A phenylalanine on a strand of the mouse Spondin-1 Reelin domain marks the site studied here, together with neighbouring isoleucines and an acidic loop. The binder is a nanobody. All structures and binding effects below are computed, and none is measured.

Target sequence: FSDETLDKVTKSEGYCSRILRAQGTRREGYTEFSLRVEGDPDFYKPGSSYRVTLSAAPPSYFRGFTLIALKENQEGDKEEDHAGTFQIIDEEETQFMSNCPVAVTESTPRRRTRIQVFWIAPPTGTGCVILKASIVQKRIIYFQDEGSLTKKLCEQDPTLDGVTDR

Starting nanobody: EVQLVESGGGLVQPGGSLTLSCAASGFTFSNSNMAWYRQAPGKKRELVAGISSLGGTMYMDSVKGRFTISRDNAKNSVYLQMNSLRAEDTAVYYCATVLYYDSGSGPYPGRIKLWGQGTLVTVSS

Folding the sequences together gives this model.
């Protein structure tokens, strides 16, 4: 998707909360696509890093995607609605959106089955964060759901384990 | 005046060790996430290791257990300790960060990728 298209949509509808819509059909992605955090944790430690993988089950593929991290119950219309930061691994596959630098998008429109980035968890006091992806397979078909394209992580509460270390 | 300057590269034997350093200037280092990337001849530039402003580290599987990233905010520096070096570690190593700035156009910040000039590491018998 072009940077100008994202720029226009983001400015008119909210900060990164509305990933560029392809003109066409929205579908659920829960059977073909997955967003996974390595280790499948329910909790994050503030400041720790987590490997995040967005994948398509063969023979499925995608050309484009948007990946964001939102504080729970936020629409993402402001920068402060987002939490943590992404760290690019392979610049030929993934990049930050130029008009939405909290979001990761594809560097090229080629077919792919997998991308990977790190997510750096926010400081103490942020609470729960929801990682969300949208996938574009073709210009007229995109996927966005609350299931396989989302992952919720909550701030680790050291009192639940009875021991805090650093 | 904003810059990253790498040092510490050189020729080393397989199994050897090197420490790379990156000195930062012209921006608030303590608020920045820092990373090392490398580019071997004919290959794409890829992440090696990163360290958040809060000290959280990340490593690619190919270097985990052998390389250690650290930072010293008092010296505005980030380091990469490389142990048990292998021929496939031969590359130009780049220190990198992303700086965010107010674009003046509403709530969306702009960004600048900042790279150093690179330091060559050659692992050769």
């Amino acid at each position: 998707f072009s940077d100008e298209t994202l720029d226009k949509v983001t400015k008119s509808e909210g900060y990164c909360s509305r990933i560029l819509r392809a003109q066409g059909t929205r579908r659920e992605g829960y059977t073909e696509f997955s967003l996974r955090v390595e280790g499948d944790p329910d909790f994050y430690k503030p400041g720790s890093s987590y490997r995040v993988t967005l994948s398509a089950a063969p023979p499925s593929y995608f050309r484009g995607f948007t990946l964001i991290a939102l504080k729970e119950n936020q629409e993402g219309d402001k920068e402060e609605d987002h939490a943590g930061t992404f760290q690019i691994i392979d610049e030929e596959e993934t990049q930050f959106m130029s008009n939405c630098p909290v979001a990761v998008t594809e560097s090229t429109p080629r077919r792919r089955t997998r991308i990977q980035v790190f997510w750096i968890a926010p400081p103490t006091g942020t609470g729960c964060v929801i990682l969300k992806a949208s996938i574009v397979q073709k210009r007229i078909i995109y996927f966005q759901d609350e299931g396989s394209l989302t992952k919720k992580l909550c701030e680790q509460d050291p009192t639940l384990d009875g021991v805090t270390d650093r | 005046e904003v810059q990253l300057v790498e040092s510490g590269g050189g020729l080393v034997q397989p199994g050897g060790s090197l420490t790379l350093s990156c000195a930062a200037s012209g921006f608030t280092f303590s608020n920045s996430n820092m990373a090392w990337y490398r580019q071997a001849p004919g290959k794409k530039r890829e992440l090696v290791a990163g360290i958040s402003s809060l000290g959280g580290t990340m490593y690619m599987d190919s270097v985990k257990g052998r390389f250690t990233i650290s930072r010293d905010n008092a010296k505005n520096s980030v380091y990469l300790q490389m142990n048990s070096l292998r021929a496939e570690d031969t590359a130009v190593y780049y220190c990198a960060t992303v700086l965010y700035y107010d674009s003046g156009s509403g709530p969306y910040p702009g960004r600048i990728k900042l790279w150093g000039q690179g330091t060559l590491v050659t692992v050769s018998s």

Numbering is sequential along each chain. Mutations always belong to the binder and are made in the template, the best design so far.

In N33F/G56T/Y59V, the replaced Asn33 hydrogen-bonds to target Thr85 and touches Ile120, Gly56 grazes target Gly47 and Ser49, and the Tyr59 backbone bonds to target Arg51. It seems that this set is very unfavorable to predicted binding. No reliable pose emerges, so the responsible mutation is unclear.

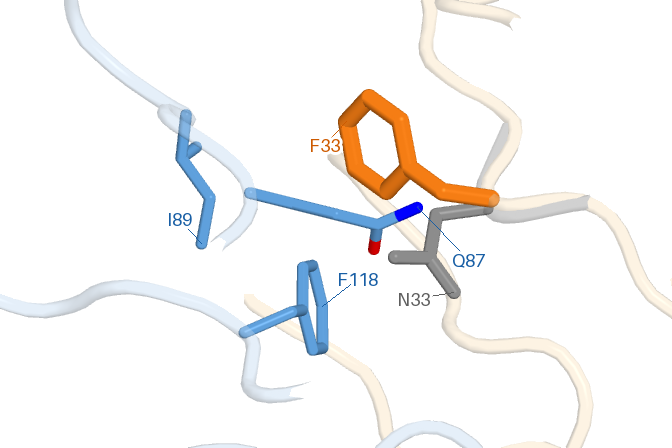
N33F near target Gln87, Ile89 and Phe118 (blue), with the old side chain (gray) overlaid on the new (orange). The close-ups each come from a single predicted structure, whose polar contacts are dashed; the text counts only contacts that most of the models share.

Y100T/P107R/R111T alters CDR3, where Tyr100 and Arg111 touch target Pro101, Arg111 also engages target Phe96, and Pro107 skims target Tyr15 and Glu79. Computed for this variant: much tighter binding, and it becomes the template. Binder Arg107 bonds to the target Asp77 backbone, Thr111 keeps target Pro101, and Thr100 has no lasting partner. Arginine's reach toward a loop carbonyl may help, but no mutation is isolated.

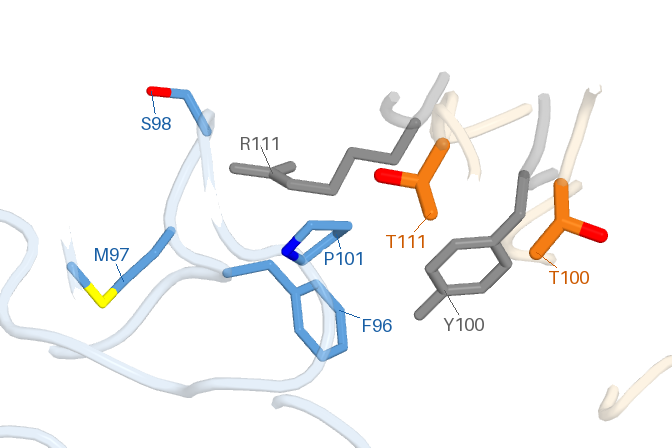
R111T and Y100T with target Phe96, Met97, Ser98 and Pro101.

L54I/M58F/P109S replaces Leu54, which lies on target Gly47 and Pro123, Met58, which covers target Ser49, Gln87, Phe118 and Ile120, and Pro109, which rests on target Glu79. Predicted binding drops sharply. Binder Phe58 keeps methionine's partners, but Ile54 loses target Pro123, Ser109 hardly reaches the target, and the pose shifts. Poorer packing on either side of the strand patch is a possible cause.

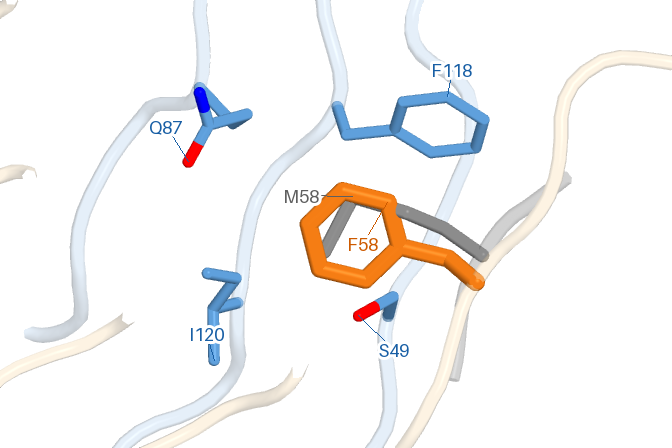
M58F with target Ser49, Gln87, Phe118 and Ile120.

M58F/L99R/P109T changes the same methionine and proline, plus Leu99, which has no steady target partner. Seemingly, this variant's modelled affinity is far lower than the template's. Binder Arg99 gains a salt bridge to target Glu79, while Thr109 loses contact and binder Asn33 and Arg107 lose their hydrogen bonds. The new charge pair apparently cannot compensate.

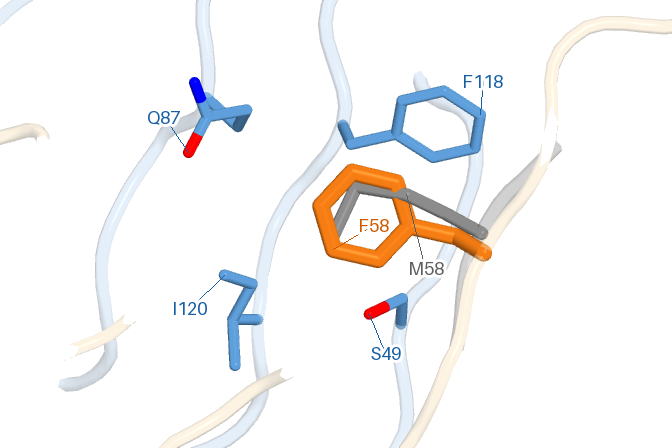
M58F against target Ser49, Gln87, Phe118 and Ile120.

N33L/S52Y/K113N replaces three polar residues: Asn33, bonded to target Thr85, Ser52, bonded to the target Gly47 backbone, and Lys113, paired with target Glu91. In the template, the set seems strongly unfavorable to computed binding. The binder finds no dependable placement, perhaps because larger side chains crowd target Ile120, which both Asn33 and Ser52 touch.

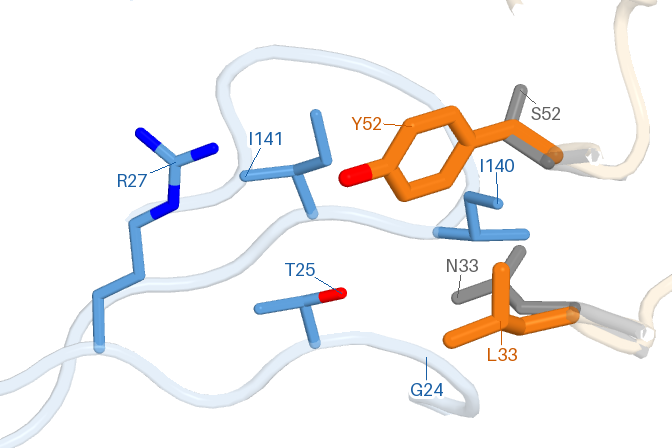
S52Y and N33L, old binder overlaid on the new pose, near target Thr25, Arg27, Ile140 and Ile141.

S32T/S53T/M58F changes Met58 on the strand patch and two serines without stable target contacts. The computed result is weaker binding. Neither threonine engages, and Phe58 covers the same patch, but binder Leu47 loses its backbone bond to target Ile89. The branched threonines may disturb their loops, though this is not tested separately.

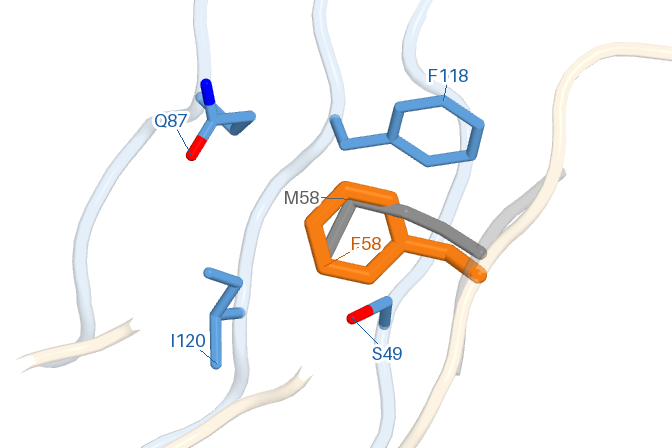
M58F beside target Ser49, Gln87, Phe118 and Ile120.

T57S/R107Y/P109W replaces Thr57, which brushes target Ser49, and Arg107 and Pro109, which meet target Asp77 and Glu79 respectively. Given these mutations, expected binding falls steeply. No trustworthy pose remains to explain it, although two new aromatics could reshape CDR3.

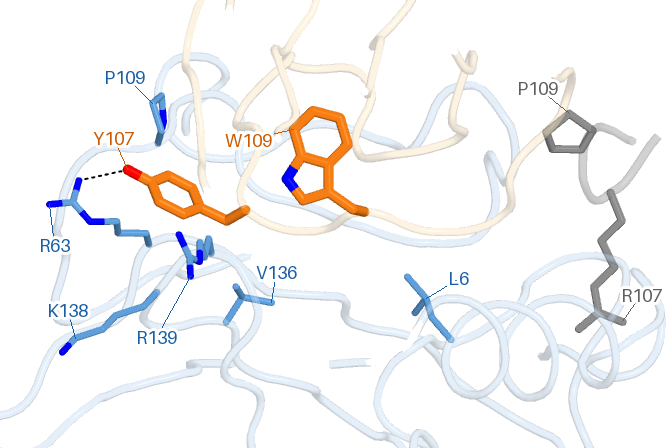
R107Y and P109W, old binder overlaid on the new pose, near target Leu6, Arg63, Val136 and Arg139.

M58F/V98R/T111R changes Met58 on the strand patch, Val98, which just reaches target Phe96, and Thr111, which touches target Pro101. This variant's predicted affinity appears higher, and it becomes the template. Binder Arg98 lies against target Phe96 and bonds to the Pro101 backbone, binder Arg111 pairs with target Glu79, and Phe58 retains the patch. Arginine plausibly suits this loop surface by combining a long packing stem with a polar tip, but the gain belongs to the set.

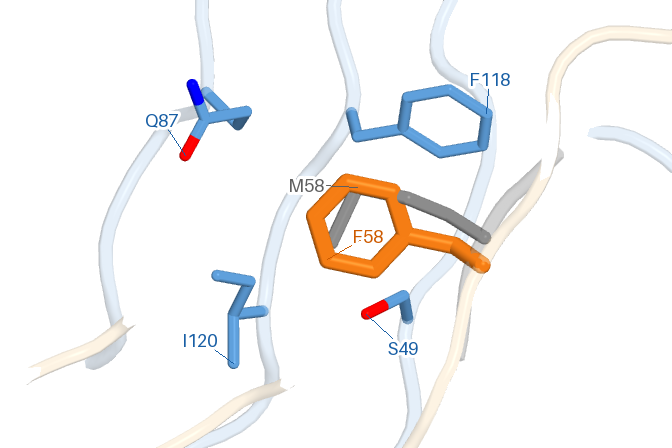
M58F facing target Ser49, Gln87, Phe118 and Ile120.

L54W enlarges the CDR2 leucine lying on target Gly47 and Pro123. It seems that this mutation is highly unfavorable to modelled binding. The tryptophan spreads over target Ile120 through Pro123 and bonds to the Ala121 backbone, yet binder Asn33 and Lys44 lose packing. Fitting the large ring may displace the rest of the interface, so added local contacts can mislead.

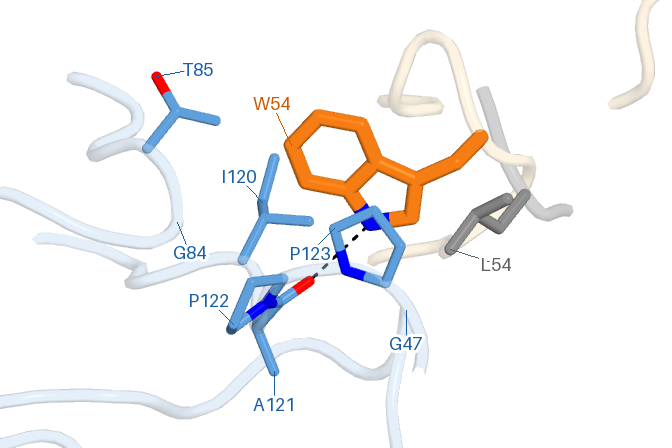
L54W with target Gly47, Ile120, Ala121, Pro122 and Pro123.

A35S adds a hydroxyl to an alanine that grazes target Gln87. Computed for A35S: weaker binding. The serine touches just as lightly, while binder Tyr37 loses its bond to the target Ile88 backbone and binder Arg45 its salt bridge to target Glu91. A hydroxyl without a target partner may unsettle the framework contacts.

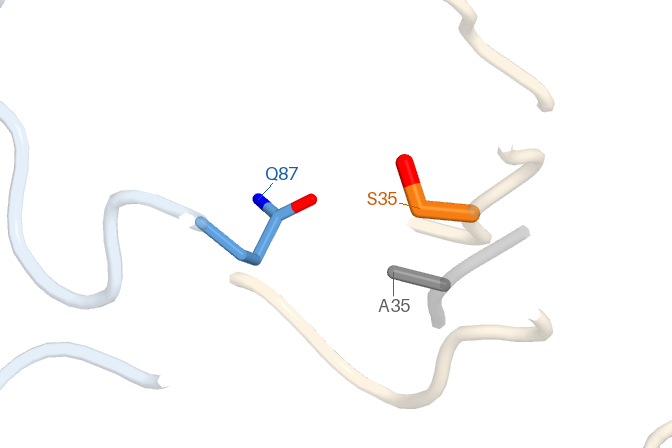
A35S beside target Gln87.

R111W replaces the arginine that pairs with target Glu79 and touches Pro101. Predicted binding stays about level, and the template is kept. The tryptophan rests on target Phe96 and Pro101 and bonds to the Met97 backbone. This packing probably offsets the lost salt bridges, its own and that of binder Lys113.

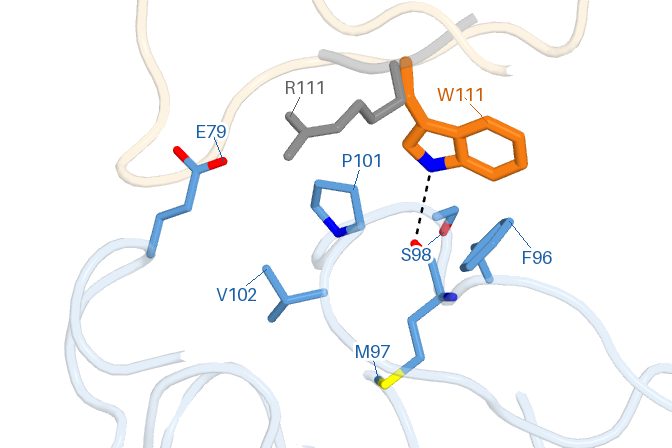
R111W with target Glu79, Phe96, Met97 and Pro101.

T100Y/D102G/P109T changes two CDR3 residues without lasting contacts, plus the proline on target Glu79. Seemingly, the variant's computed affinity is much lower. Binder Thr109 hydrogen-bonds to target Glu79, Tyr100 only brushes the target, and Gly102 stays free. These contacts do not explain the loss, though removing proline and adding glycine could loosen the loop.

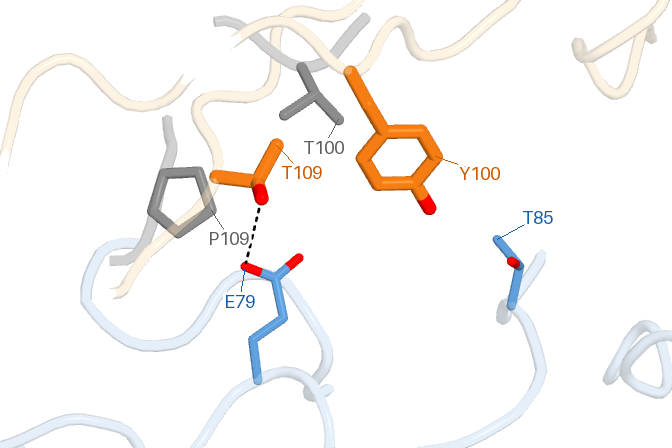
P109T and T100Y with target Glu79 and Thr85.

L99R, now alone, puts a charge in place of a leucine with no steady target contact. It appears very unfavorable to predicted binding. The arginine finds no partner either, and binder Asn33, Arg45 and Leu47 each lose a contact. Since both variants carrying it fare badly, the leucine may support the binder's own loop structure.

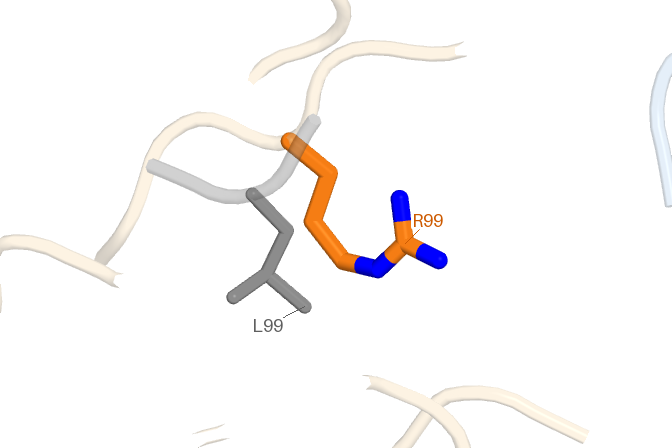
L99R, with no target residue close enough to draw.

R98E reverses the charge of the residue touching target Phe96 and bonding to the Pro101 backbone. The computation gives probably weaker binding. Binder Glu98 keeps the packing but loses the bond, and binder Arg111 and Lys113 lose their salt bridges. Glutamate cannot donate to a backbone carbonyl, and its charge may suit this acidic site poorly.

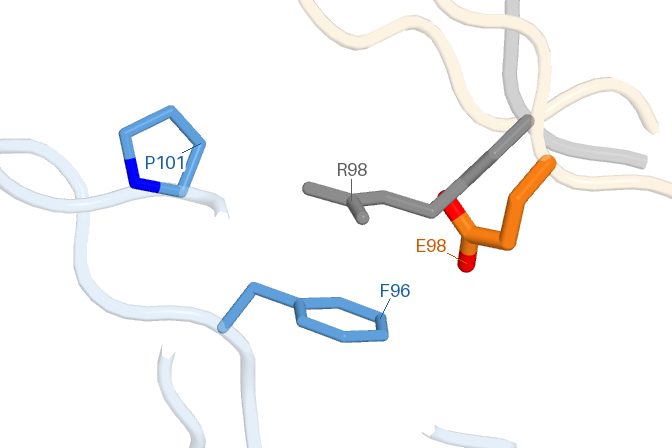
R98E with target Phe96 and Pro101.

T100L makes a CDR3 position without stable target contacts more hydrophobic. Modelled binding stays roughly level, and the template stands. The leucine also remains unengaged, which likely explains the tolerance.

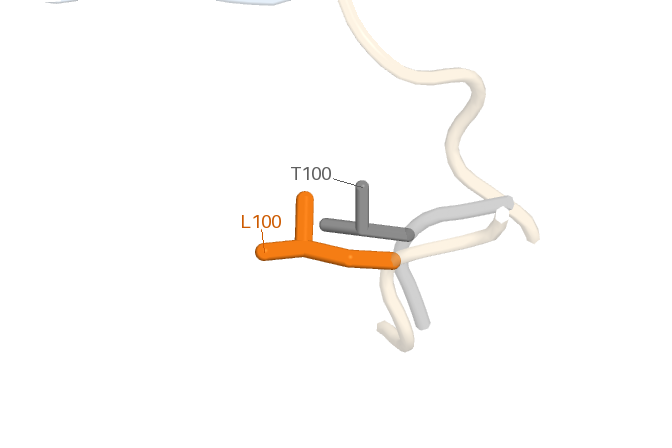
T100L, with no target residue within drawing range.

S52L replaces the CDR2 serine bonded to the target Gly47 backbone. The variant's expected affinity seems far lower than the template's. As with the variant containing tyrosine here, no convincing pose is found. The position probably needs a small hydrogen-bond donor that fits close to the target backbone.

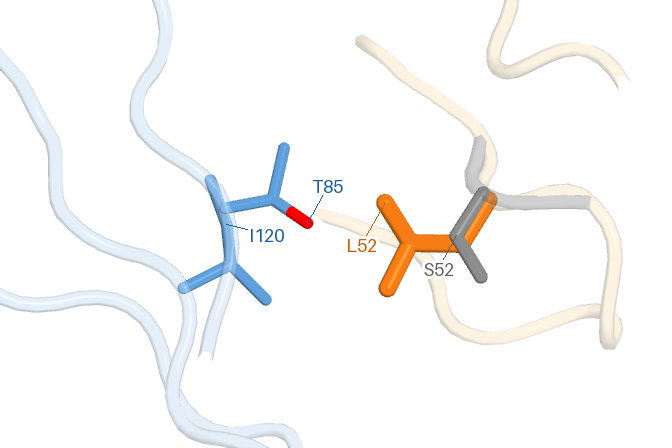
S52L, old binder overlaid on the new pose, near target Thr85 and Ile120.

Y108L/P109K/R111V replaces Tyr108, which rests on target Tyr15, and Pro109 and Arg111, which both meet target Glu79. It seems that the set is unfavorable to predicted binding. Binder Leu108 reaches target Cys100 through Val102, Lys109 takes over the salt bridge, and Val111 keeps target Pro101. The contacts offer no clear explanation, but loop stiffness may again be lost with the proline.

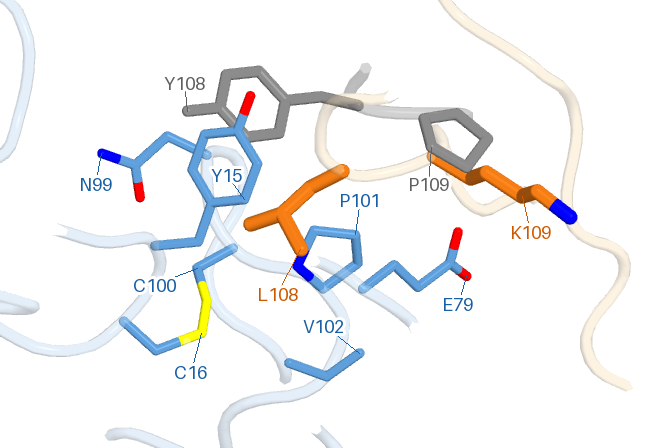
Y108L and P109K with target Tyr15, Glu79, Cys100, Pro101 and Val102.

G110P changes a CDR3 glycine that makes no persistent target contact. Computed for G110P: slightly tighter binding, and it enters the template. The proline has no target partner either, but binder Tyr108 now touches target Cys16 and Asp77 and bonds to the Gly76 backbone. Restricting the backbone likely helps seat the tyrosine.

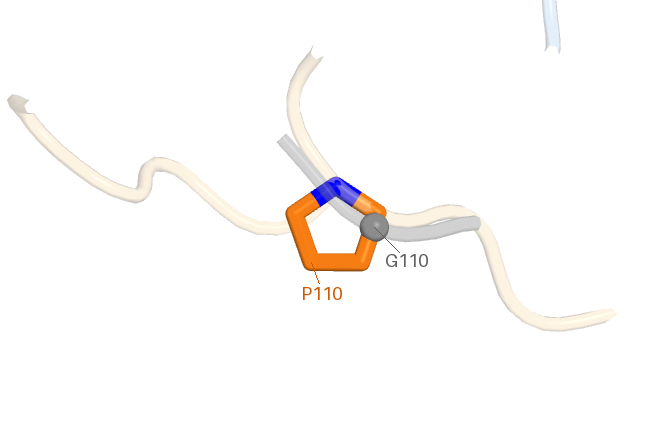
G110P, with no target residue near enough to show.

G56S/F58V/R98V replaces Gly56, which skims target Gly47, Phe58 on the strand patch, and Arg98 on target Phe96 and Pro101. Predicted binding drops greatly. Binder Ser56 gains bonds to the target backbone, but Val58 retains only target Phe118, Val98 scarcely reaches target Phe96, and binder Lys44 loses target Asp90. The valines are probably too short to cover these surfaces, though their effects cannot be separated from the serine's.

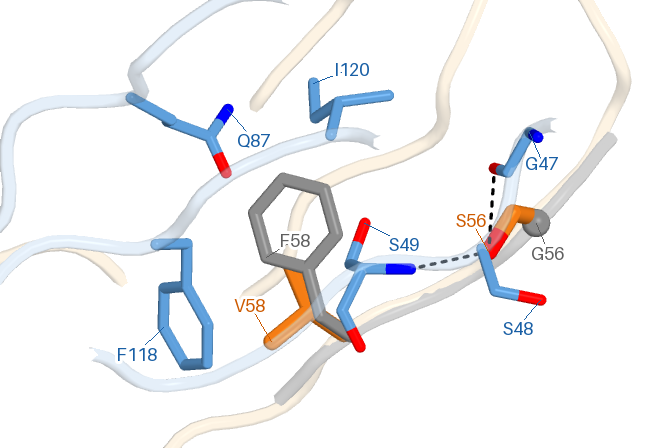
F58V and G56S with target Gly47, Ser49, Gln87, Phe118 and Ile120.

The best design is M58F/V98R/Y100T/P107R/G110P, with position 111 back at its original arginine. It is predicted to bind far better than the start, with a confidently modelled interface.

Final nanobody: EVQLVESGGGLVQPGGSLTLSCAASGFTFSNSNMAWYRQAPGKKRELVAGISSLGGTFYMDSVKGRFTISRDNAKNSVYLQMNSLRAEDTAVYYCATRLTYDSGSGRYPPRIKLWGQGTLVTVSS

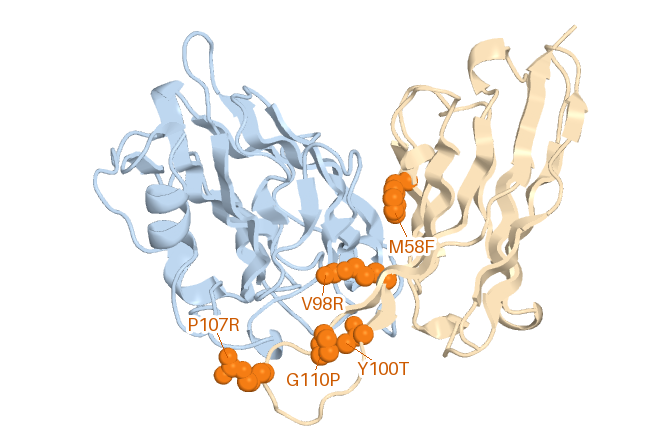
The final complex, with the target pale blue, the binder pale orange and side chains that differ from the start as orange spheres.

The predictions favor broad nonpolar cover over target Gln87, Ile89, Phe118 and Ile120, supplied by binder Leu47, Met60 and Phe58. Methionine at 58 reaches the same partners, and no variant isolates an advantage for phenylalanine. Binder Tyr37 adds hydrogen bonds at target Gln87 and Ile88. Around this patch the modelled charges are complementary: binder Lys44, Arg45 and Lys113 meet target Asp90 and Glu91, and binder Asp61 meets target Arg51.

In CDR3, the favored design places Arg98 against target Phe96 and Pro101, and Tyr108 among the target loops around Glu79 and Val102, followed by prolines at 109 and 110. Binder position 111 accepts arginine or tryptophan, and 100 accepts threonine or leucine. The predictions disfavor bulk at binder Ser52, tryptophan at Leu54, serine at Ala35, arginine at Leu99 and probably an acid at 98. Every variant replacing binder Asn33 or Pro109 also fares worse, always alongside other mutations, so keeping both is the cautious choice.